Substitutions in a minibinder against a DUF6883 protein

The target is a bacterial DUF6883 domain-containing protein.

Target sequence: MKLPYGNLVDRQQIIDKLTTYSLNFEHKEGKHKARLFRDQLGIVLENQEILLTALLQAAINKELMYQTTSEYGNKYVIDFNLTTEVGTSIIRSCWIIRIGEVYPRLITVYPID

Starting binder sequence: SRREAEEDAAYQATLTFDQRQEAEIQANLFVLRVDQVRASGRVTRAAIRKLRRAFRRLVARYHVTKSQRRRSREKLDGL

Structure prediction before any mutation:
């Protein structure tokens, strides 16, 4: 099973999440993910297009690791490999389709090993 | 229990949305991993040791509630 409405992911919503959180070295919690991306893959805000493109492709093409229902909507996990000049990591991406919406939003993304 | 639910609600009120979502996802993935080992029919001592280490990491790295931790532990102990 694949992410429902994966072709309707908003590119700007992903950019906003990466910029404000997952690749943000100033975010209290997101800085830990930003450090992993930099150290394992060489990904920072300057070259975030590498990760953005991979996320858009994964949202359309990859099978789900799992899905669950919550009071806020349906949640989905996709794992995929990403290789850069620095290394290769498995990327875990977590998505939500909120109640009343028909498109996925990125909740978080990080390398897991 | 009602006391555990009250304690979990109070704990979660101290967390951000992302922290609550990450802990829920990680707890569910751990339970899935235990269920997959059970379904494989190969519940070995080595597999159980790996799952126990994963359980310790789950509890140490994420903001899991007491209920999430208890369910995860019960699944593991049921192997």
């Amino acid at each position: 099973m694949k992410l429902p409405y994966g072709n309707l992911v908003d590119r700007q919503q992903i950019i906003d999440k990466l910029t404000t959180y997952s690749l943000n070295f100033e975010h209290k919690e997101g800085k830990h993910k930003a450090r992993l991306f930099r150290d394992q893959l060489g990904i920072v805000l300057e070259n975030q297009e590498i990760l953005l493109t991979a996320l858009l492709q994964a949202a359309i093409n990859k099978e789900l690791m799992y899905q669950t229902t919550s009071e806020y909507g349906n949640k989905y996990v996709i794992d995929f490999n990403l290789t850069t000049e620095v290394g290769t990591s498995i990327i875990r991406s977590c998505w939500i389709i909120r109640i009343g919406e028909v498109y996925p939003r990125l909740i978080t993304v990080y390398p897991i090993d | 229990s009602r006391r555990e639910a009250e304690e979990d609600a109070a704990y979660q009120a101290t967390l951000t949305f992302d922290q609550r979502q990450e802990a829920e996802i990680q707890a569910n993935l751990f339970v899935l991993r235990v269920d997959q080992v059970r379904a494989s029919g190969r519940v070995t001592r080595a597999a159980i040791r790996k799952l126990r280490r994963a359980f310790r990491r789950l509890v140490a790295r994420y903001h899991v509630t007491k209920s999430q931790r208890r369910r995860s532990r019960e699944k593991l102990d049921g192997l």

All structures and binding changes here are computed predictions, not laboratory measurements.

With the starting binder as the template, what does D18R in helix 2 do? It is predicted to be deleterious. A short, negative side chain becomes a long, positive one, but neither design has a reliable placement on the target, so the loss cannot be traced to a contact.

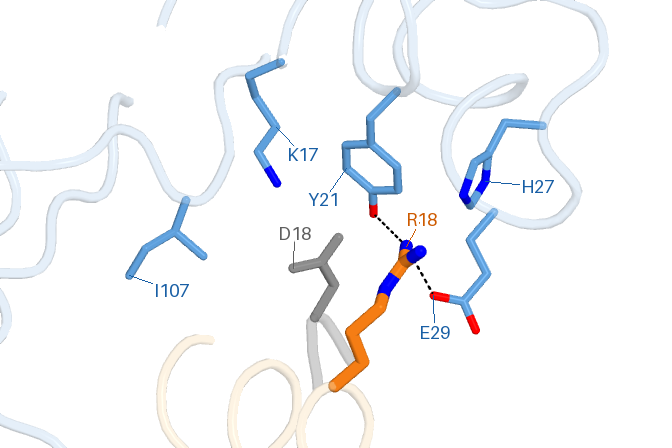
D18R, with the old side chain in gray, the new one in orange, and target residues K17, Y21, H27, E29 and I107 in blue. Dashes in these pictures mark polar contacts in a single prediction; the description keeps to bonds found in a majority of the models.

How does D18I fare at the same position? Predicted affinity is lower than the template's. Arginine and the hydrophobic isoleucine both remove a carboxylate, which suggests that the acid is useful, although the binding geometry is too uncertain to identify a partner.

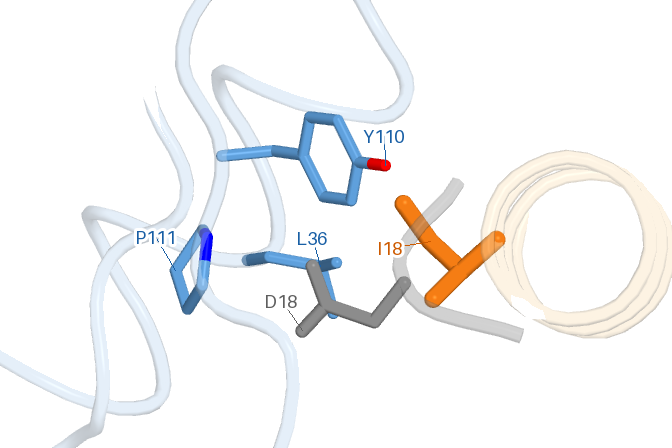
D18I, with the old binder laid onto the new pose, and target residues L36, Y110 and P111.

What happens with I25E, further along helix 2? It comes out behind in the prediction. Glutamate is costlier to bury than isoleucine, which could matter if this position faces the target, but neither complex is defined well enough to tell.

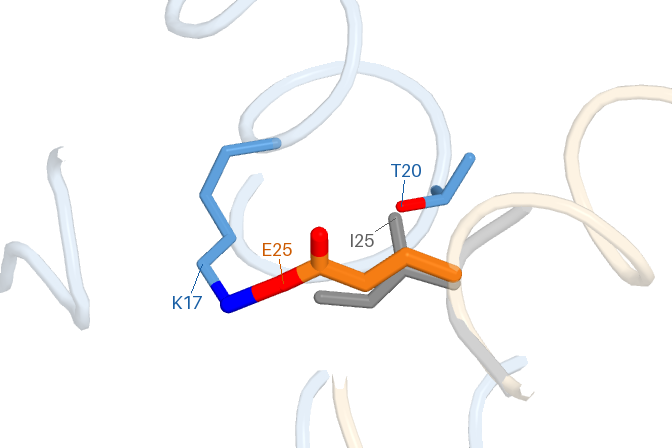
I25E and target residues K17 and T20, with the old binder superimposed on the new pose.

What is the effect of L29Y, one helical turn later? Predicted binding is reduced. Tyrosine brings a larger, flatter side chain and a hydroxyl group, but there are no trustworthy contacts to explain the result.

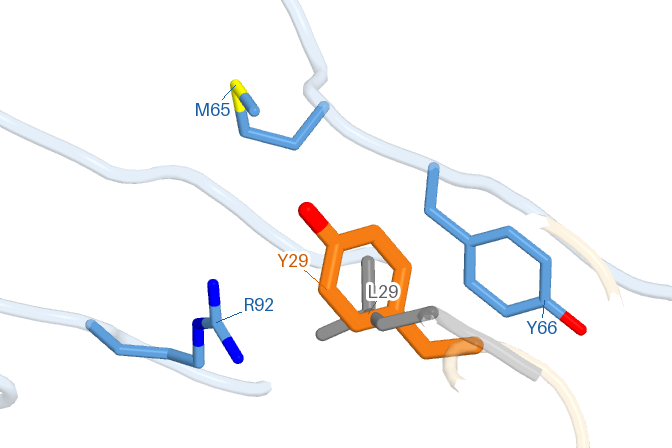
L29Y, shown with target residues M65, Y66 and R92.

How does the neighboring substitution N28T compare with the template? It is predicted to be neutral and is not kept. One small polar residue replaces another, and the binder's position on the target stays unresolved.

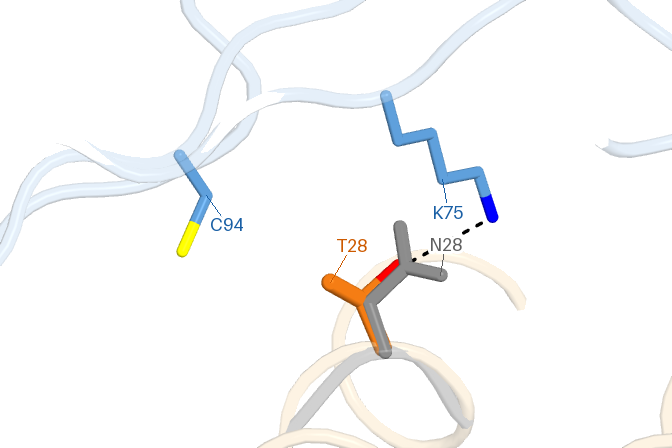
N28T and target residues K75 and C94, with the old binder overlaid on the new pose.

Back at position 29, what does L29R do? It is computed to be unfavorable. Both replacements for this leucine are larger and more polar, so a compact hydrophobic residue may be preferred, though no dependable structure of either variant supports that inference.

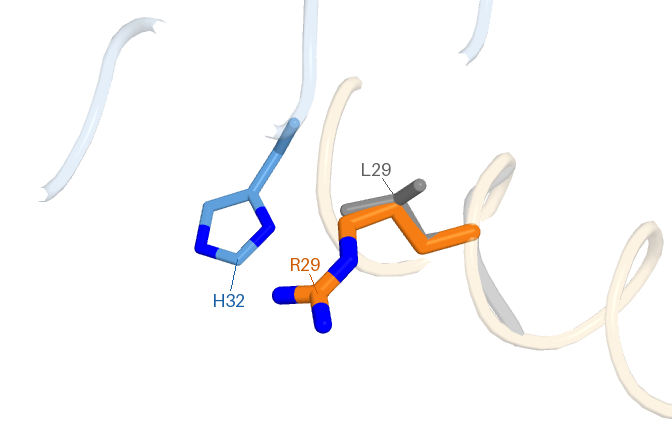
L29R and target residue H32, with the old binder laid onto the new pose.

What follows from E24M, also in helix 2? Predicted affinity is lower. Methionine keeps a flexible chain but gives up the negative charge. With the binding mode still unsettled, the cause remains open.

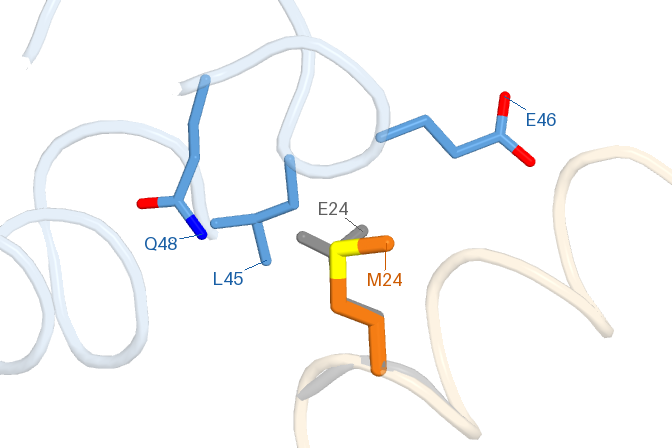
E24M and target residues L45, E46 and Q48, with the old binder superimposed on the new pose.

And how does the charge reversal E24R fare? It also comes out behind in the prediction, again without a credible placement. Losses with both an uncharged and a positive residue suggest that the acid at position 24 is useful. The starting binder remains the template.

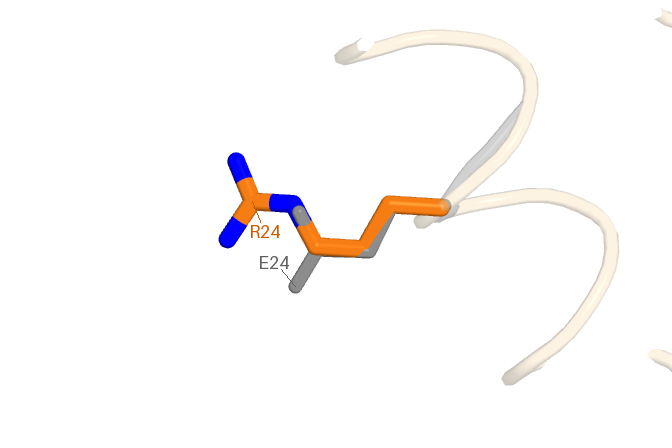
E24R, with the old binder overlaid on the new pose and no target residue near enough to draw.

What does L32Q, further down helix 2, do? It is predicted to be strongly beneficial, and this variant becomes the template. The binder now takes up a well-defined position, in which its Q32 only grazes the target's Y66.

So slight a contact does not explain so large a gain. One possibility is that a polar amide suits a partly exposed spot at the rim of the interface, where leucine might encourage competing arrangements.

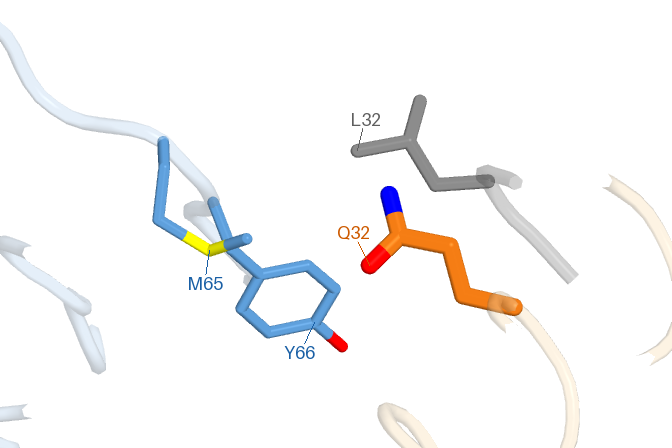
L32Q, shown with target residues M65 and Y66.

On the template carrying Q32, what is the effect of K50R in helix 3? Predicted binding is unchanged, and K50 stays. Neither side chain makes a lasting contact with the target, and both are positive, so the interface probably senses little difference.

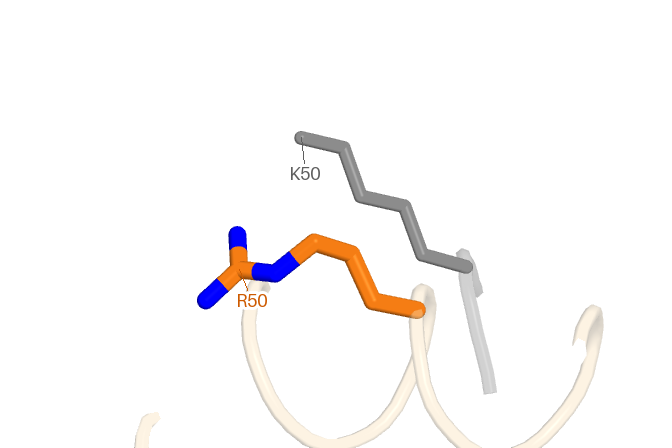
K50R, with no target residue close enough to be shown.

How does Q21Y in helix 2 fare? It is computed to be strongly unfavorable. The binder's Q21 lies against target residues Y72, K75, I96 and I107 and forms a hydrogen bond to K75. Tyrosine still touches K75, I96 and I107, and adds contact with the target's C94 and a hydrogen bond to the backbone of its W95. However, it gives up the Y72 contact and the bond to K75, while the binder's F17 loses its packing against the target's R98.

The likely reading is that a bulky, rigid ring fits this site differently from glutamine and disturbs the neighboring turn of the helix. New contacts need not make up for those they displace.

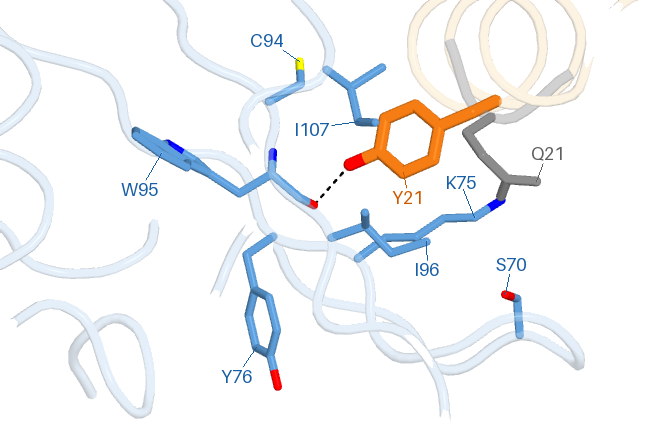
Q21Y among target residues including K75, C94, W95, I96 and I107.

What happens when R57E reverses a charge in helix 3? The substitution is predicted to be neutral and is not carried forward. Neither residue engages the target consistently, which probably explains why even a drastic chemical change is tolerated.

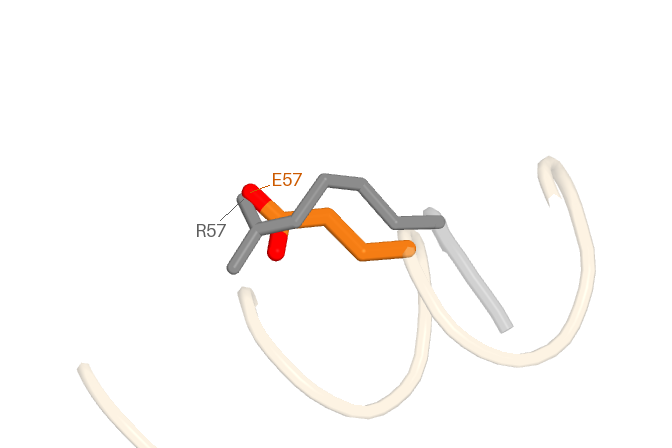
R57E, with no target residue within drawing range.

What about R61K, one turn further along helix 3? Predicted binding is essentially unchanged, and the template keeps R61. The arginine rests against the target's H32, whereas lysine finds no regular partner. The binder's Q21 also loses contact with the target's Y72. Neither contact seems to contribute much, so the separation from Y72 is unlikely by itself to explain the Q21Y result.

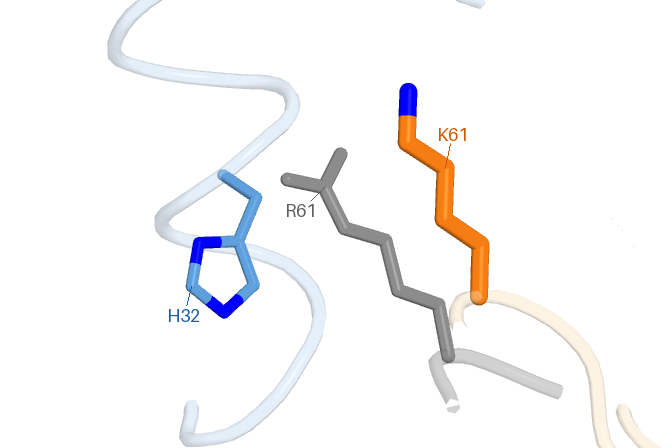
R61K, shown with target residue H32.

How does F17K in helix 2 compare with the template? Predicted affinity is far lower. The binder's F17 sits against the target's Y72, I96 and R98, and with lysine the binder can no longer be placed reliably. A phenyl ring suits a patch of aromatic and aliphatic side chains. Lysine probably covers it poorly and may also be repelled by R98.

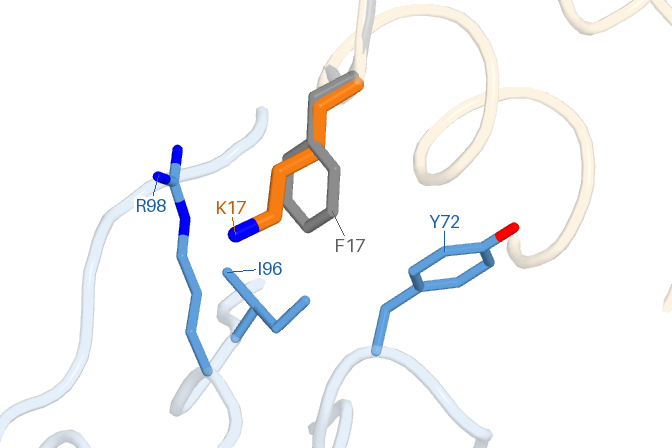
F17K, with the variant laid onto the earlier design's pose, and target residues Y72, I96 and R98.

Returning to position 21, what does Q21L do? It comes out far behind in the prediction, and the defined binding mode disappears. Leucine is close to glutamine in size and might seem a match for the target's I96 and I107, but it cannot form the hydrogen bond to the target's K75. Tyrosine loses that bond too, so both rounds point to a need for a well-positioned amide as well as packing.

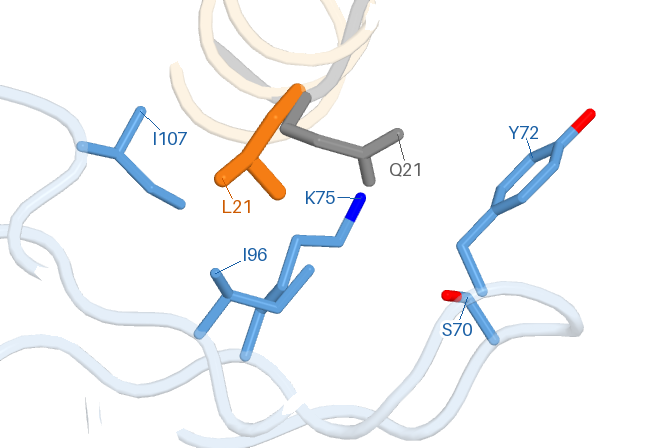
Q21L, with the variant overlaid on the earlier design's pose, and target residues S70, Y72, K75, I96 and I107.

What is the effect of N28W in helix 2? Predicted binding is greatly improved, and W28 joins Q32 in the template. The binder's N28 makes a hydrogen bond to the target's Y66. Tryptophan instead packs against the strand residues Y66 and T68 and forms a hydrogen bond to T68. Its indole plausibly suits this surface by combining a broad face with an NH donor.

Contacts shift elsewhere too. The binder's R20 and E24 gain hydrogen bonds to the target's Y72 and S70, respectively, and its E22 settles against the target's Y21. Meanwhile, binder F17 leaves target I96, and binder Q19 and H63 lose their contacts with target E29. Some of the gain may come from this wider adjustment.

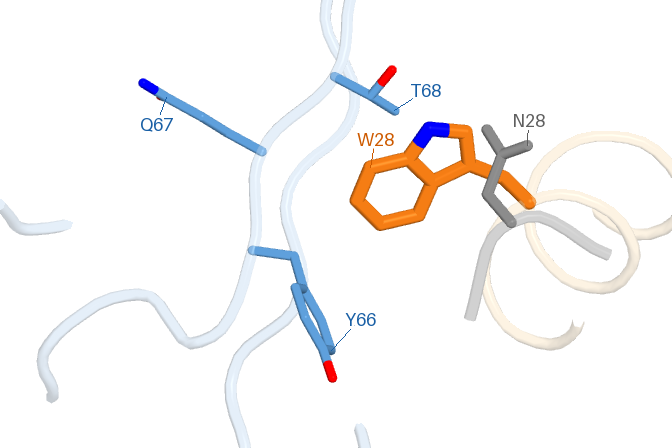
N28W, shown with target residues Y66, Q67 and T68.

On this template, how does W28L fare? It is predicted to be deleterious, so W28 stays. Leucine still lies against the target's Y66 and T68 but cannot form the hydrogen bond to T68. Nearby, binder I25 gains contact with Y66, binder L29 trades the target's R92 for V77, and binder Q36 loses its hydrogen bond to Y66. Aliphatic packing apparently does not replace the indole, although this round cannot separate the value of its size from that of its hydrogen bond.

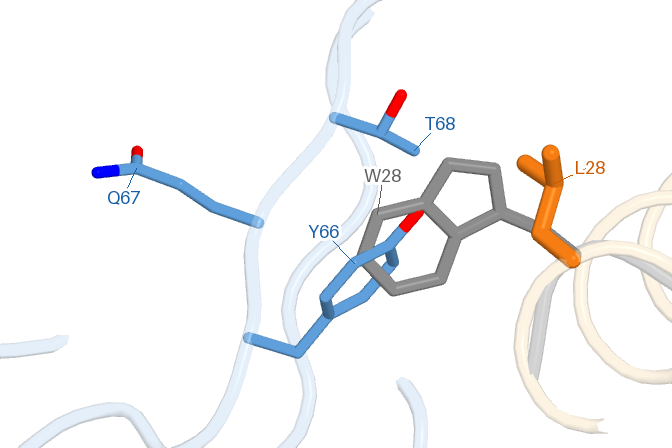
W28L, shown with target residues Y66, Q67 and T68.

The best design carries L32Q and N28W. It has a confidently modelled interface and far higher predicted affinity than the starting binder.

Final binder sequence: SRREAEEDAAYQATLTFDQRQEAEIQAWLFVQRVDQVRASGRVTRAAIRKLRRAFRRLVARYHVTKSQRRRSREKLDGL

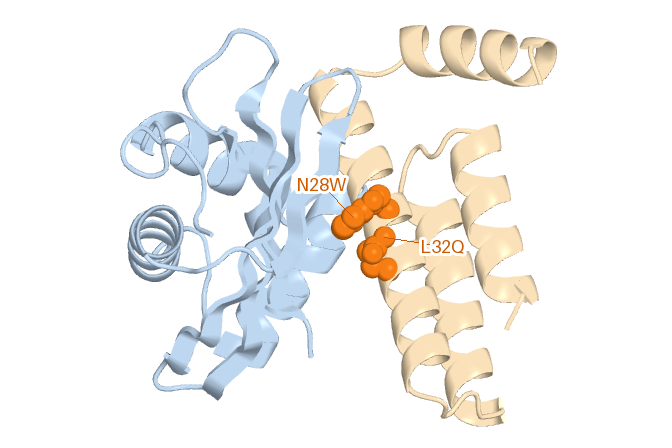
The whole final complex, with the target in pale blue, the binder in pale orange, and the side chains changed by L32Q and N28W as orange spheres.

The predictions favor a binder that presents helix 2 to the target's strands, with a mixture of aromatic packing and polar contacts. The clearest preferences are phenylalanine at binder position 17 against target Y72 and R98, glutamine at 21 bonded to target K75, and tryptophan at 28 over target Y66 and T68. Glutamine is also much preferred to leucine at 32, for reasons the contacts leave unclear.

The predictions also favor keeping acids at 18 and 24, which form salt bridges to the target's K17 and K75 in the final complex. Likewise, they favor aliphatic residues at 25, against target K75, V77 and C94, and at 29, against target Y66 and R92. These contacts fit the early losses, but only by inference, since those variants have no reliable placement. Binder R20, E22, Q26, Q36 and Y62 add polar contacts whose importance is untested.

The changes to avoid, according to the predictions, are removing either of those acids, placing a charge at 17, 25 or 29, putting tyrosine at 29, and exchanging Q21 for leucine or tyrosine or W28 for leucine. The substitutions tried at 50, 57 and 61 in helix 3 make little difference to predicted binding.